The starting design is a 112-residue nanobody, modelled against a largely helical surface of Armadillo repeat-containing protein 8 from Symbiodiniaceae (possibly a single domain of it). Every structure and binding outcome described here is a prediction, with no experimental measurement behind it.

Target sequence: MLSLHSENSRVQAFGCALLQSCACNSPEMRIRIGEMGGVEAIVQAMQQDLKAANVQAFGASALQSLAMQNQDNVRRCHKLKVVDLVADAMEAHPYSLKLREFGEMLTNTIEG

Starting nanobody: EVQLVESGGGLVQAGGSLRLSCVASGITDSNYVLAWYRQPPGNERDWVATIWSTLGALADSVKGRFTVSRDNAKNTLYLQMNSLEPEDTATYYCWDILRYIWGQGTLVTVSS

Co-folded model of the target and the binder:
């Protein structure tokens, strides 16, 4: 399991990318990452560094992979107000097309 | 247009080595995250490695035997595979996490 040891935005972004990599094609890893606090860790990284576009894009992508077909992770996203967080991220980075794509996808997954 | 092309697969005896390459063409910015996955016959794709910037990580099952690297001048991702075992037999895929693009795959067969 991956560990985030640094508050450096570069390490935070990579941590999100690693979690996405593990969850992308593995329903089992989505469950395990959720149980180990992965959703909370991604949200914290995005909250602490709103100005880091890579953290926002990689974070949104990771949350989408975790929420895909996993209701426990959707509930975790609800509790952490991820839809609001993603809206703030997209407003802060209007030229990040990948953040917009994943942010809209994630909002639909959480609310639909 | 972005394309990923894997190469370097083939037949090798157990204990041998191979180096896989993934050439990424059409990338116009430096912000890309590349990953290696593998799909054993009759199984799901498994994450093998992820690299972004100077940061990289490997799946526990291949640590100590595989290394991941990249050549930024050539837009090429490498997977050096040493001490190969029959269980490493799989089609190996390159994946661009943010663009959701897979390569066509390169077959690695490890015979005993």
């Amino acid at each position: 399991m991956l560990s985030l040891h640094s508050e450096n935005s570069r390490v935070q972004a990579f941590g999100c990318a690693l979690l996405q990599s593990c969850a992308c094609n593995s329903p089992e890893m989505r469950i395990r990452i959720g149980e180990m606090g992965g959703v909370e860790a991604i949200v914290q990284a995005m909250q602490q560094d709103l100005k880091a576009a890579n953290v926002q894009a990689f974070g949104a992508s990771a949350l989408q992979s975790l929420a895909m077909q996993n209701q426990d992770n959707v509930r975790r996203c609800h509790k952490l107000k991820v839809v609001d967080l993603v809206a703030d991220a997209m407003e802060a980075h209007p030229y990040s097309l990948k953040l917009r794509e994943f942010g809209e996808m994630l909002t639909n997954t959480i609310e639909g | 247009e972005v394309q990923l092309v894997e190469s370097g697969g083939g037949l090798v005896q157990a204990g041998g080595s191979l180096r896989l390459s993934c050439v990424a063409s059409g990338i116009t910015d430096s912000n890309y995250v590349l990953a290696w996955y593998r799909q054993p016959p009759g199984n799901e794709r498994d994450w093998v490695a992820t690299i972004w910037s100077t940061l990289g990580a490997l799946a526990d099952s291949v640590k100590g035997r595989f290394t991941v690297s990249r050549d930024n001048a050539k837009n090429t991702l490498y997977l050096q595979m040493n001490s190969l075992e029959p269980e490493d037999t799989a089609t190996y895929y390159c994946w661009d996490i943010l663009r959701y693009i897979w390569g066509q795959g390169t077959l690695v067969t490890v015979s005993s």

Residues are numbered sequentially along each chain, without an antibody numbering scheme. CDR2 covers the target's Arg10, Phe14 and neighbors, CDR1 reaches its Ala17, Asn54 and Phe58, and CDR3 extends from its Gln20 and Cys24 to Lys98 and Phe102. The nanobody's framework also takes part, with Tyr37 and Trp47 lying around target Ser21. Each round modifies the best design so far and is compared with it.

Round 1 makes N31V in CDR1, where Asn31 hydrogen-bonds to target Asn54. Predicted affinity is lower, and the starting design is kept. The variant has no reliable binding mode, so its contacts are unknown, but the loss of a polar side chain may matter.

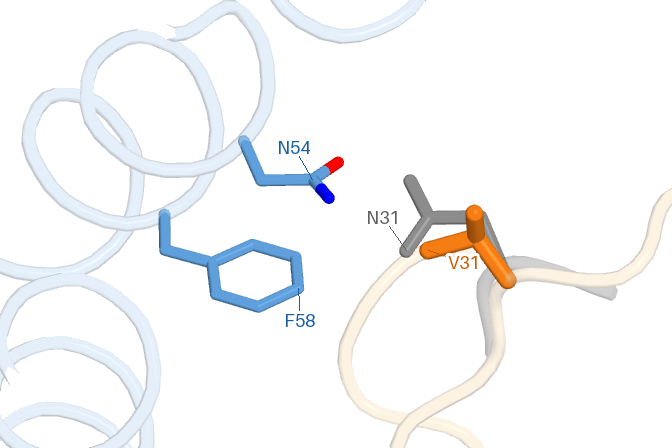
N31V overlaid on the earlier pose near target Asn54 and Phe58, with the old side chain gray, the new one orange and target residues blue. In every panel, a dashed line is a polar contact in that particular model; the description keeps to bonds found in a majority of the models.

Round 2 combines L55Y, G56T and I97V. Leu55 rests on target Arg10, Val11 and Phe14, Gly56 grazes Phe14, and Ile97 lies against Gln20. The calculation disfavors the set, which is dropped. The nanobody cannot be placed with confidence, and no single substitution can be blamed.

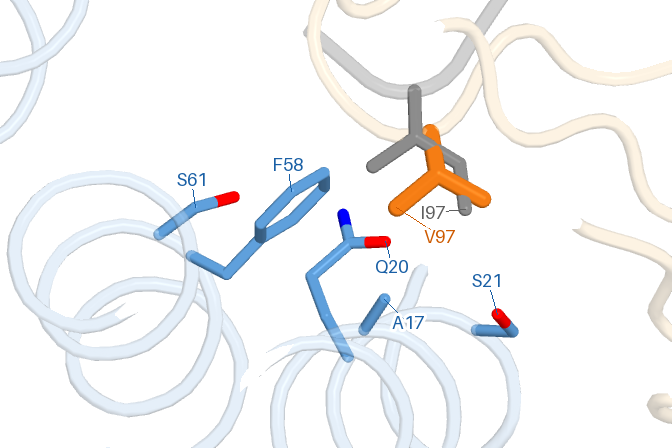
I97V with target Ala17, Gln20, Ser21, Phe58 and Ser61.

Round 3 introduces T50H, S53W and I97T. Thr50 and Ser53 hydrogen-bond to target Ser21 and Arg10, respectively, while Ile97 contacts Gln20. Together the substitutions are predicted to weaken binding and are discarded. No dependable pose emerges, although replacing small hydroxyl side chains with rings could plausibly crowd CDR2.

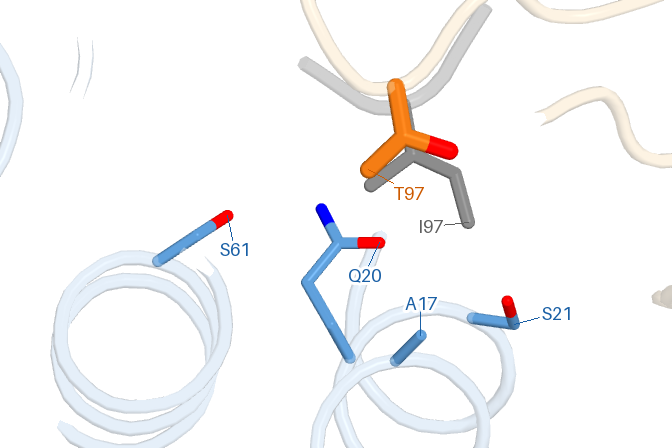
I97T overlaid on the earlier pose, with target Ala17, Gln20, Ser21 and Ser61.

In round 4, T54G removes a threonine that hydrogen-bonds to target Arg10, while L55Y and I97V again alter the residues on Phe14 and Gln20. Predicted affinity is lower, so the starting design stands. The pose is too uncertain for contacts to explain the result.

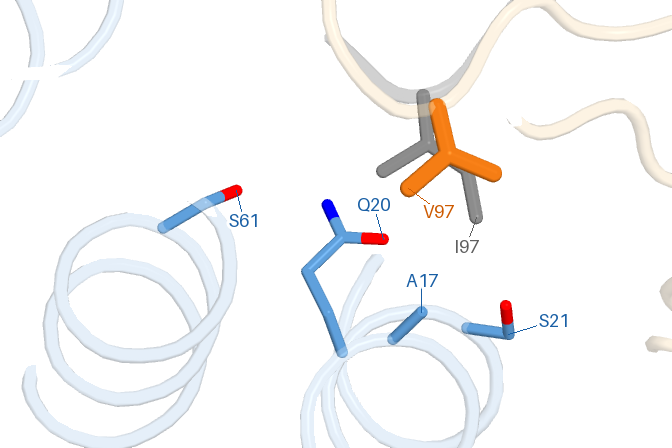
I97V superimposed on the earlier pose, beside target Ala17, Gln20, Ser21 and Ser61.

Round 5 pairs L55Y, at the leucine on target Arg10, Val11 and Phe14, with Y100R, at a tyrosine resting on Phe102. The pair is disfavored by the calculation and set aside. Without a trustworthy pose, the cause remains open.

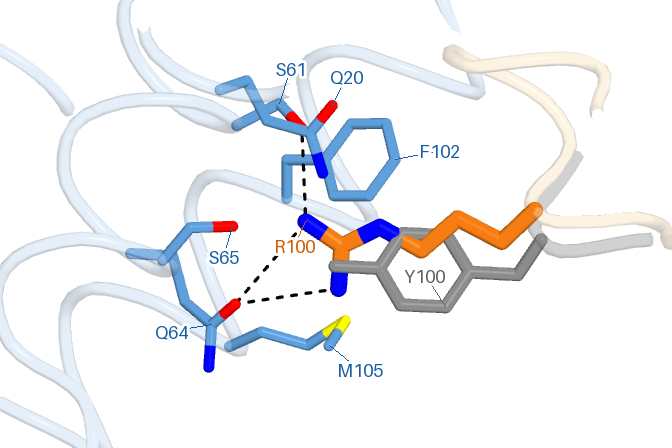
Y100R with target Gln20, Ser61, Gln64, Ser65, Phe102 and Met105.

Round 6 joins V33A to L55Y and I97V. Val33 sits against target Ala17 and Phe58, Leu55 against Arg10, Val11 and Phe14, and Ile97 against Gln20. Predicted affinity is higher, and all three substitutions are carried forward. Ala33 retains Phe58, while Val97 now touches Ala17 and Phe58 as well as Gln20, and its backbone hydrogen-bonds to Ser61. Tyr55 keeps the leucine's contacts and adds a hydrogen bond to Glu7. Elsewhere, Trp95 gains a bond to target Gln20, and the bonds from Thr54 to Arg10 and from the Leu98 backbone to Lys98 disappear. Trimming position 33 may let CDR3 settle closer, but no variant tests V33A alone.

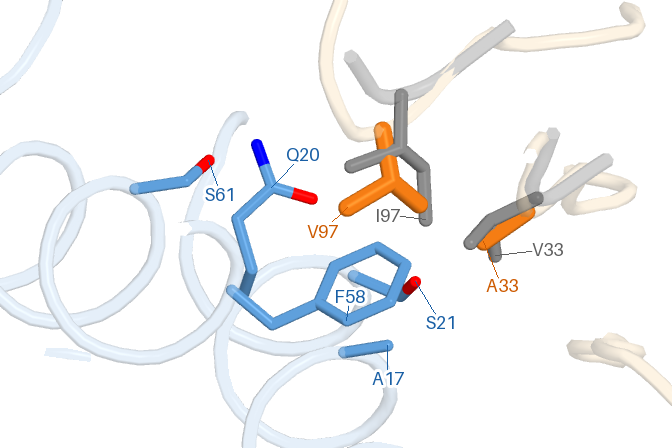
I97V and V33A with target Ala17, Gln20, Ser21, Phe58 and Ser61.

Round 7 tests S53N and Y55R. Ser53 hydrogen-bonds to target Arg10, and Tyr55 bonds to Glu7 while covering Arg10, Val11 and Phe14. This combination is predicted to weaken binding and is not retained. Arg55 forms a salt bridge with Glu7 and keeps Phe14 but leaves Arg10 and Val11, and Asn53 only brushes Arg10. The new bridge apparently does not repay the lost contacts, though the two effects cannot be separated.

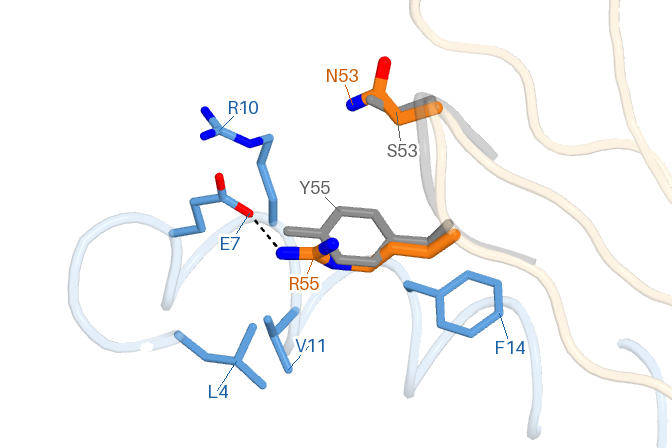
Y55R and S53N with target Leu4, Glu7, Arg10, Val11 and Phe14.

Round 8 changes only the serine bonded to target Arg10, through S53D. The calculation favors it, and it joins the best design so far. Asp53 lies against Arg10 and forms a salt bridge with it, while the nanobody's Tyr100 gains contact with Gln20 and gives up a bond to Ser61. Charge pairing is the likely benefit, consistent with the poorer showing of variants carrying neutral asparagine or tryptophan here.

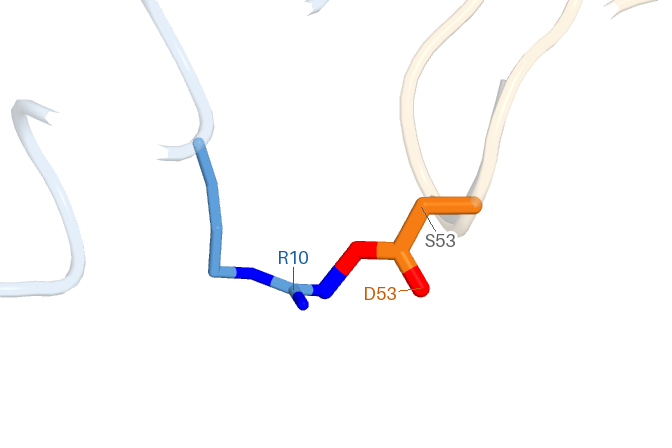
S53D beside target Arg10.

Round 9 makes T50I, replacing a threonine that contacts target Leu18 and Ser21 and hydrogen-bonds to the latter. Predicted affinity is much lower, and Thr50 stays. Ile50 reaches Phe14, Ala17 and Leu18 but cannot make the hydroxyl's bond. Although Trp47 picks up a bond to Ser21, Tyr37, Val97 and Tyr100 lose contact with target Ser21, Ala17 and Gln20, respectively. A larger side chain probably unsettles its neighbors, which would also fit the earlier histidine variant.

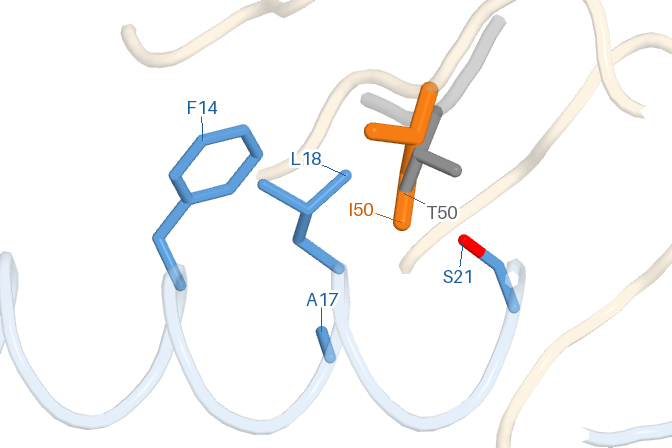
T50I with target Phe14, Ala17, Leu18 and Ser21.

Round 10 applies Y100R alone. Tyr100 by now touches target Gln20, Gln64 and Phe102, with hydrogen bonds to Ser65 and the backbone of Ser61 and Ser65. The substitution is predicted to strengthen binding and is adopted. Arg100 keeps Phe102 and bonds to Ser61, Gln64 and Ser65, including the Ser61 backbone. The Val97 backbone gains a bond to Gln20 as Trp95 loses its own, and Tyr37 loosens from Ser21 and Cys24. Arginine's hydrogen-bond donors seem well suited to this polar patch. Given round 5, the benefit probably depends on the substitutions adopted since.

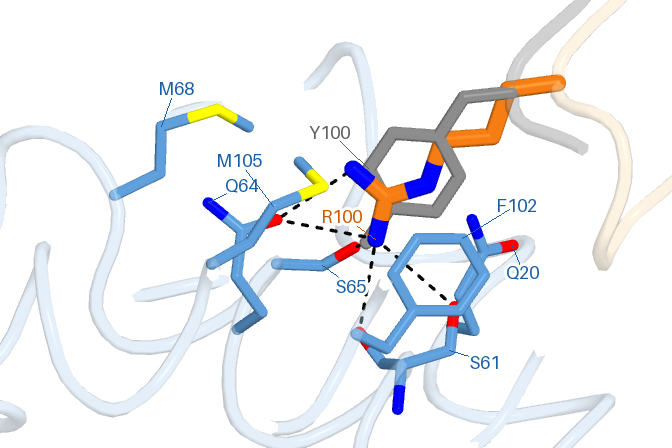
Y100R among target Gln20, Ser61, Gln64, Ser65, Met68, Phe102 and Met105.

Round 11 couples N31Y with R99K. Asn31 hydrogen-bonds to target Asn54, whereas Arg99 has only marginal contact with target Lys98. The calculation disfavors the pair, and neither is kept. Lys99 remains peripheral, and Tyr31 scarcely reaches Asn54. Position 31 is the likelier cause, since it loses a bond without compensation.

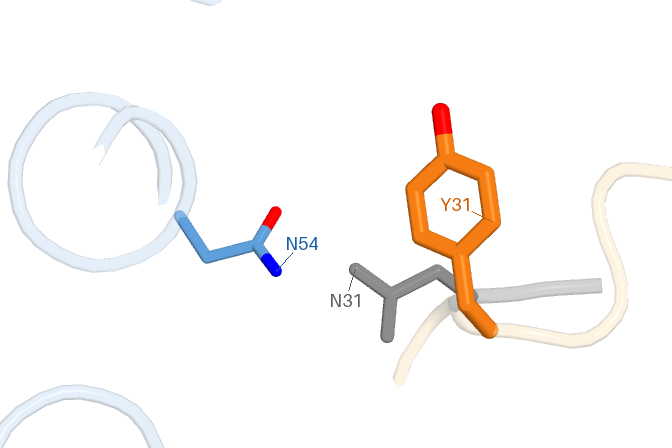
N31Y beside target Asn54.

Round 12 makes N31R and L98G, altering the partner of target Asn54 and a leucine that lies on Phe58 and Phe102. Binding is predicted to weaken greatly, and both are rejected. No reliable pose is found. Glycine would strip away hydrophobic contact and make CDR3 more flexible, but Arg31 may share responsibility.

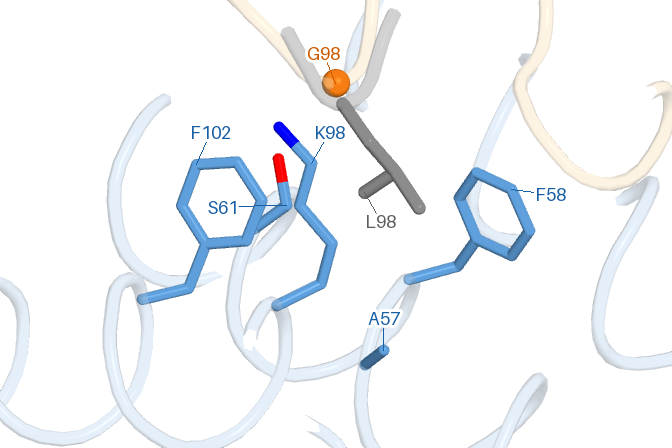
L98G with target Ala57, Phe58, Ser61, Lys98 and Phe102.

Round 13 introduces R100L at the arginine that bonds to target Ser61, Gln64 and Ser65 and rests on Phe102. Predicted affinity is lower, so Arg100 remains. Leu100 holds only Phe102, although Trp95 recovers its bond to Gln20. Hydrophobic contact alone appears insufficient at a site where both tyrosine and arginine can form hydrogen bonds.

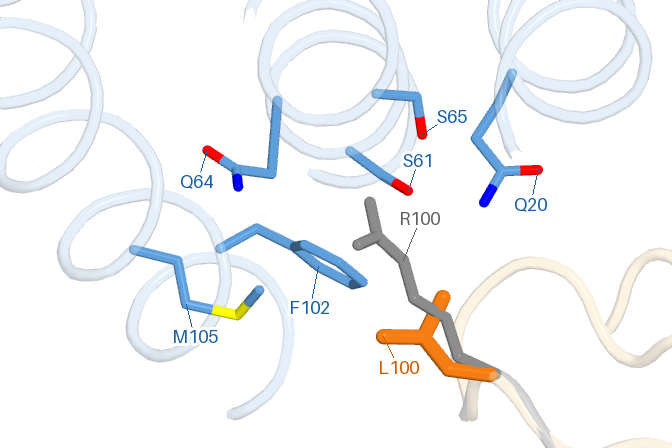
R100L with target Gln20, Ser61, Gln64, Ser65, Phe102 and Met105.

Round 14 enlarges the leucine on target Phe58 and Phe102 through L98Y. The calculation strongly disfavors it, and Leu98 is kept. Tyr98 touches target Ala57, Phe58 and Lys98 but loses Phe102, and the Val97 backbone no longer bonds to Gln20. Together with the glycine variant, this suggests a site fitted to a medium-sized aliphatic side chain.

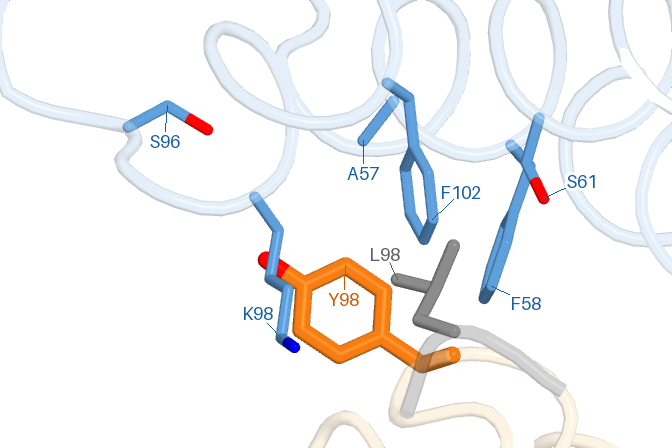
L98Y with target Ala57, Phe58, Ser61, Ser96, Lys98 and Phe102.

Round 15 combines S30D and W52L. Ser30 has no persistent target contact, while Trp52 spans Arg10, Ala13, Phe14, Asn54 and Phe58. Predicted affinity is higher, and both are carried forward. Asp30 engages Arg10 through a salt bridge and a backbone hydrogen bond, and Leu52 touches just Ala13 and Phe14. The nanobody's Asn31 bond to Asn54, Ala57 contact with Phe14 and Val97 bond to Gln20 are lost, while Tyr37 regains its packing on Ser21. The smaller leucine may give CDR1 access to Arg10, but neither substitution is tested separately.

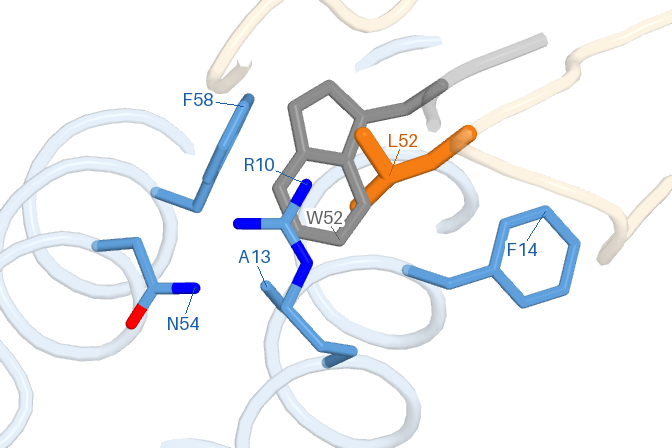
W52L with target Arg10, Ala13, Phe14, Asn54 and Phe58.

Round 16 makes G56A, at a glycine that skims target Phe14. Predicted affinity is essentially unchanged, and Gly56 is retained. Ala56 also makes only glancing contact, so its methyl group probably adds little.

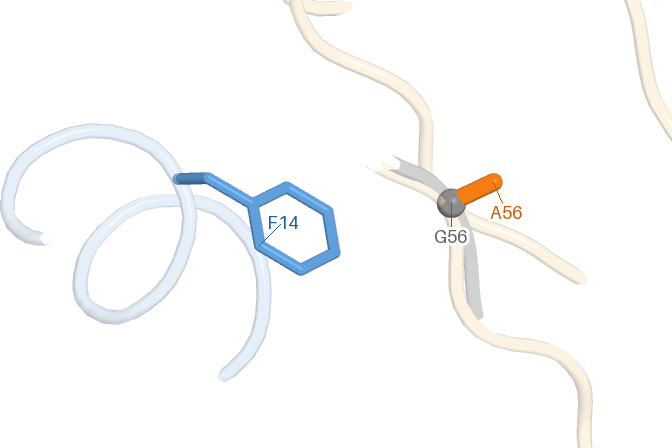
G56A beside target Phe14.

The best design overall comes from round 15 and carries S30D, V33A, W52L, S53D, L55Y, I97V and Y100R. Its interface is confidently modelled, and its predicted affinity is much higher than that of the starting design.

Final nanobody: EVQLVESGGGLVQAGGSLRLSCVASGITDDNYALAWYRQPPGNERDWVATILDTYGALADSVKGRFTVSRDNAKNTLYLQMNSLEPEDTATYYCWDVLRRIWGQGTLVTVSS

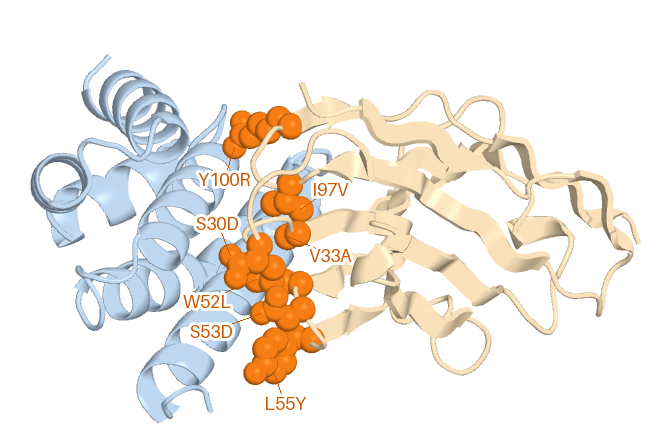
The final complex, with the target pale blue, the nanobody pale orange and side chains that differ from the start shown as orange spheres.

For this target, the predictions favor acidic and polar groups around Arg10, supplied by the nanobody's Asp53, Asp30 and Asn31, which hydrogen-bonds to Arg10 in the final model. At the other end, they favor a long hydrogen-bond donor, Arg100, facing target Ser61, Gln64 and Ser65. Between these sites the preference is for closely fitted packing: Leu52 and Tyr55 on target Phe14, Ala33 and Val97 on Phe58, and Leu98 across Phe58 and Phe102. A small hydroxyl side chain at position 50 suits target Ser21, flanked by framework Tyr37 and Trp47, which are never varied. The clearest things to avoid are extra bulk at positions 50 and 98 and a purely hydrophobic residue at 100. The calculation also disfavors every variant that replaces Asn31, as well as those with glycine at 98 or arginine at 55, although most of these carry other substitutions too.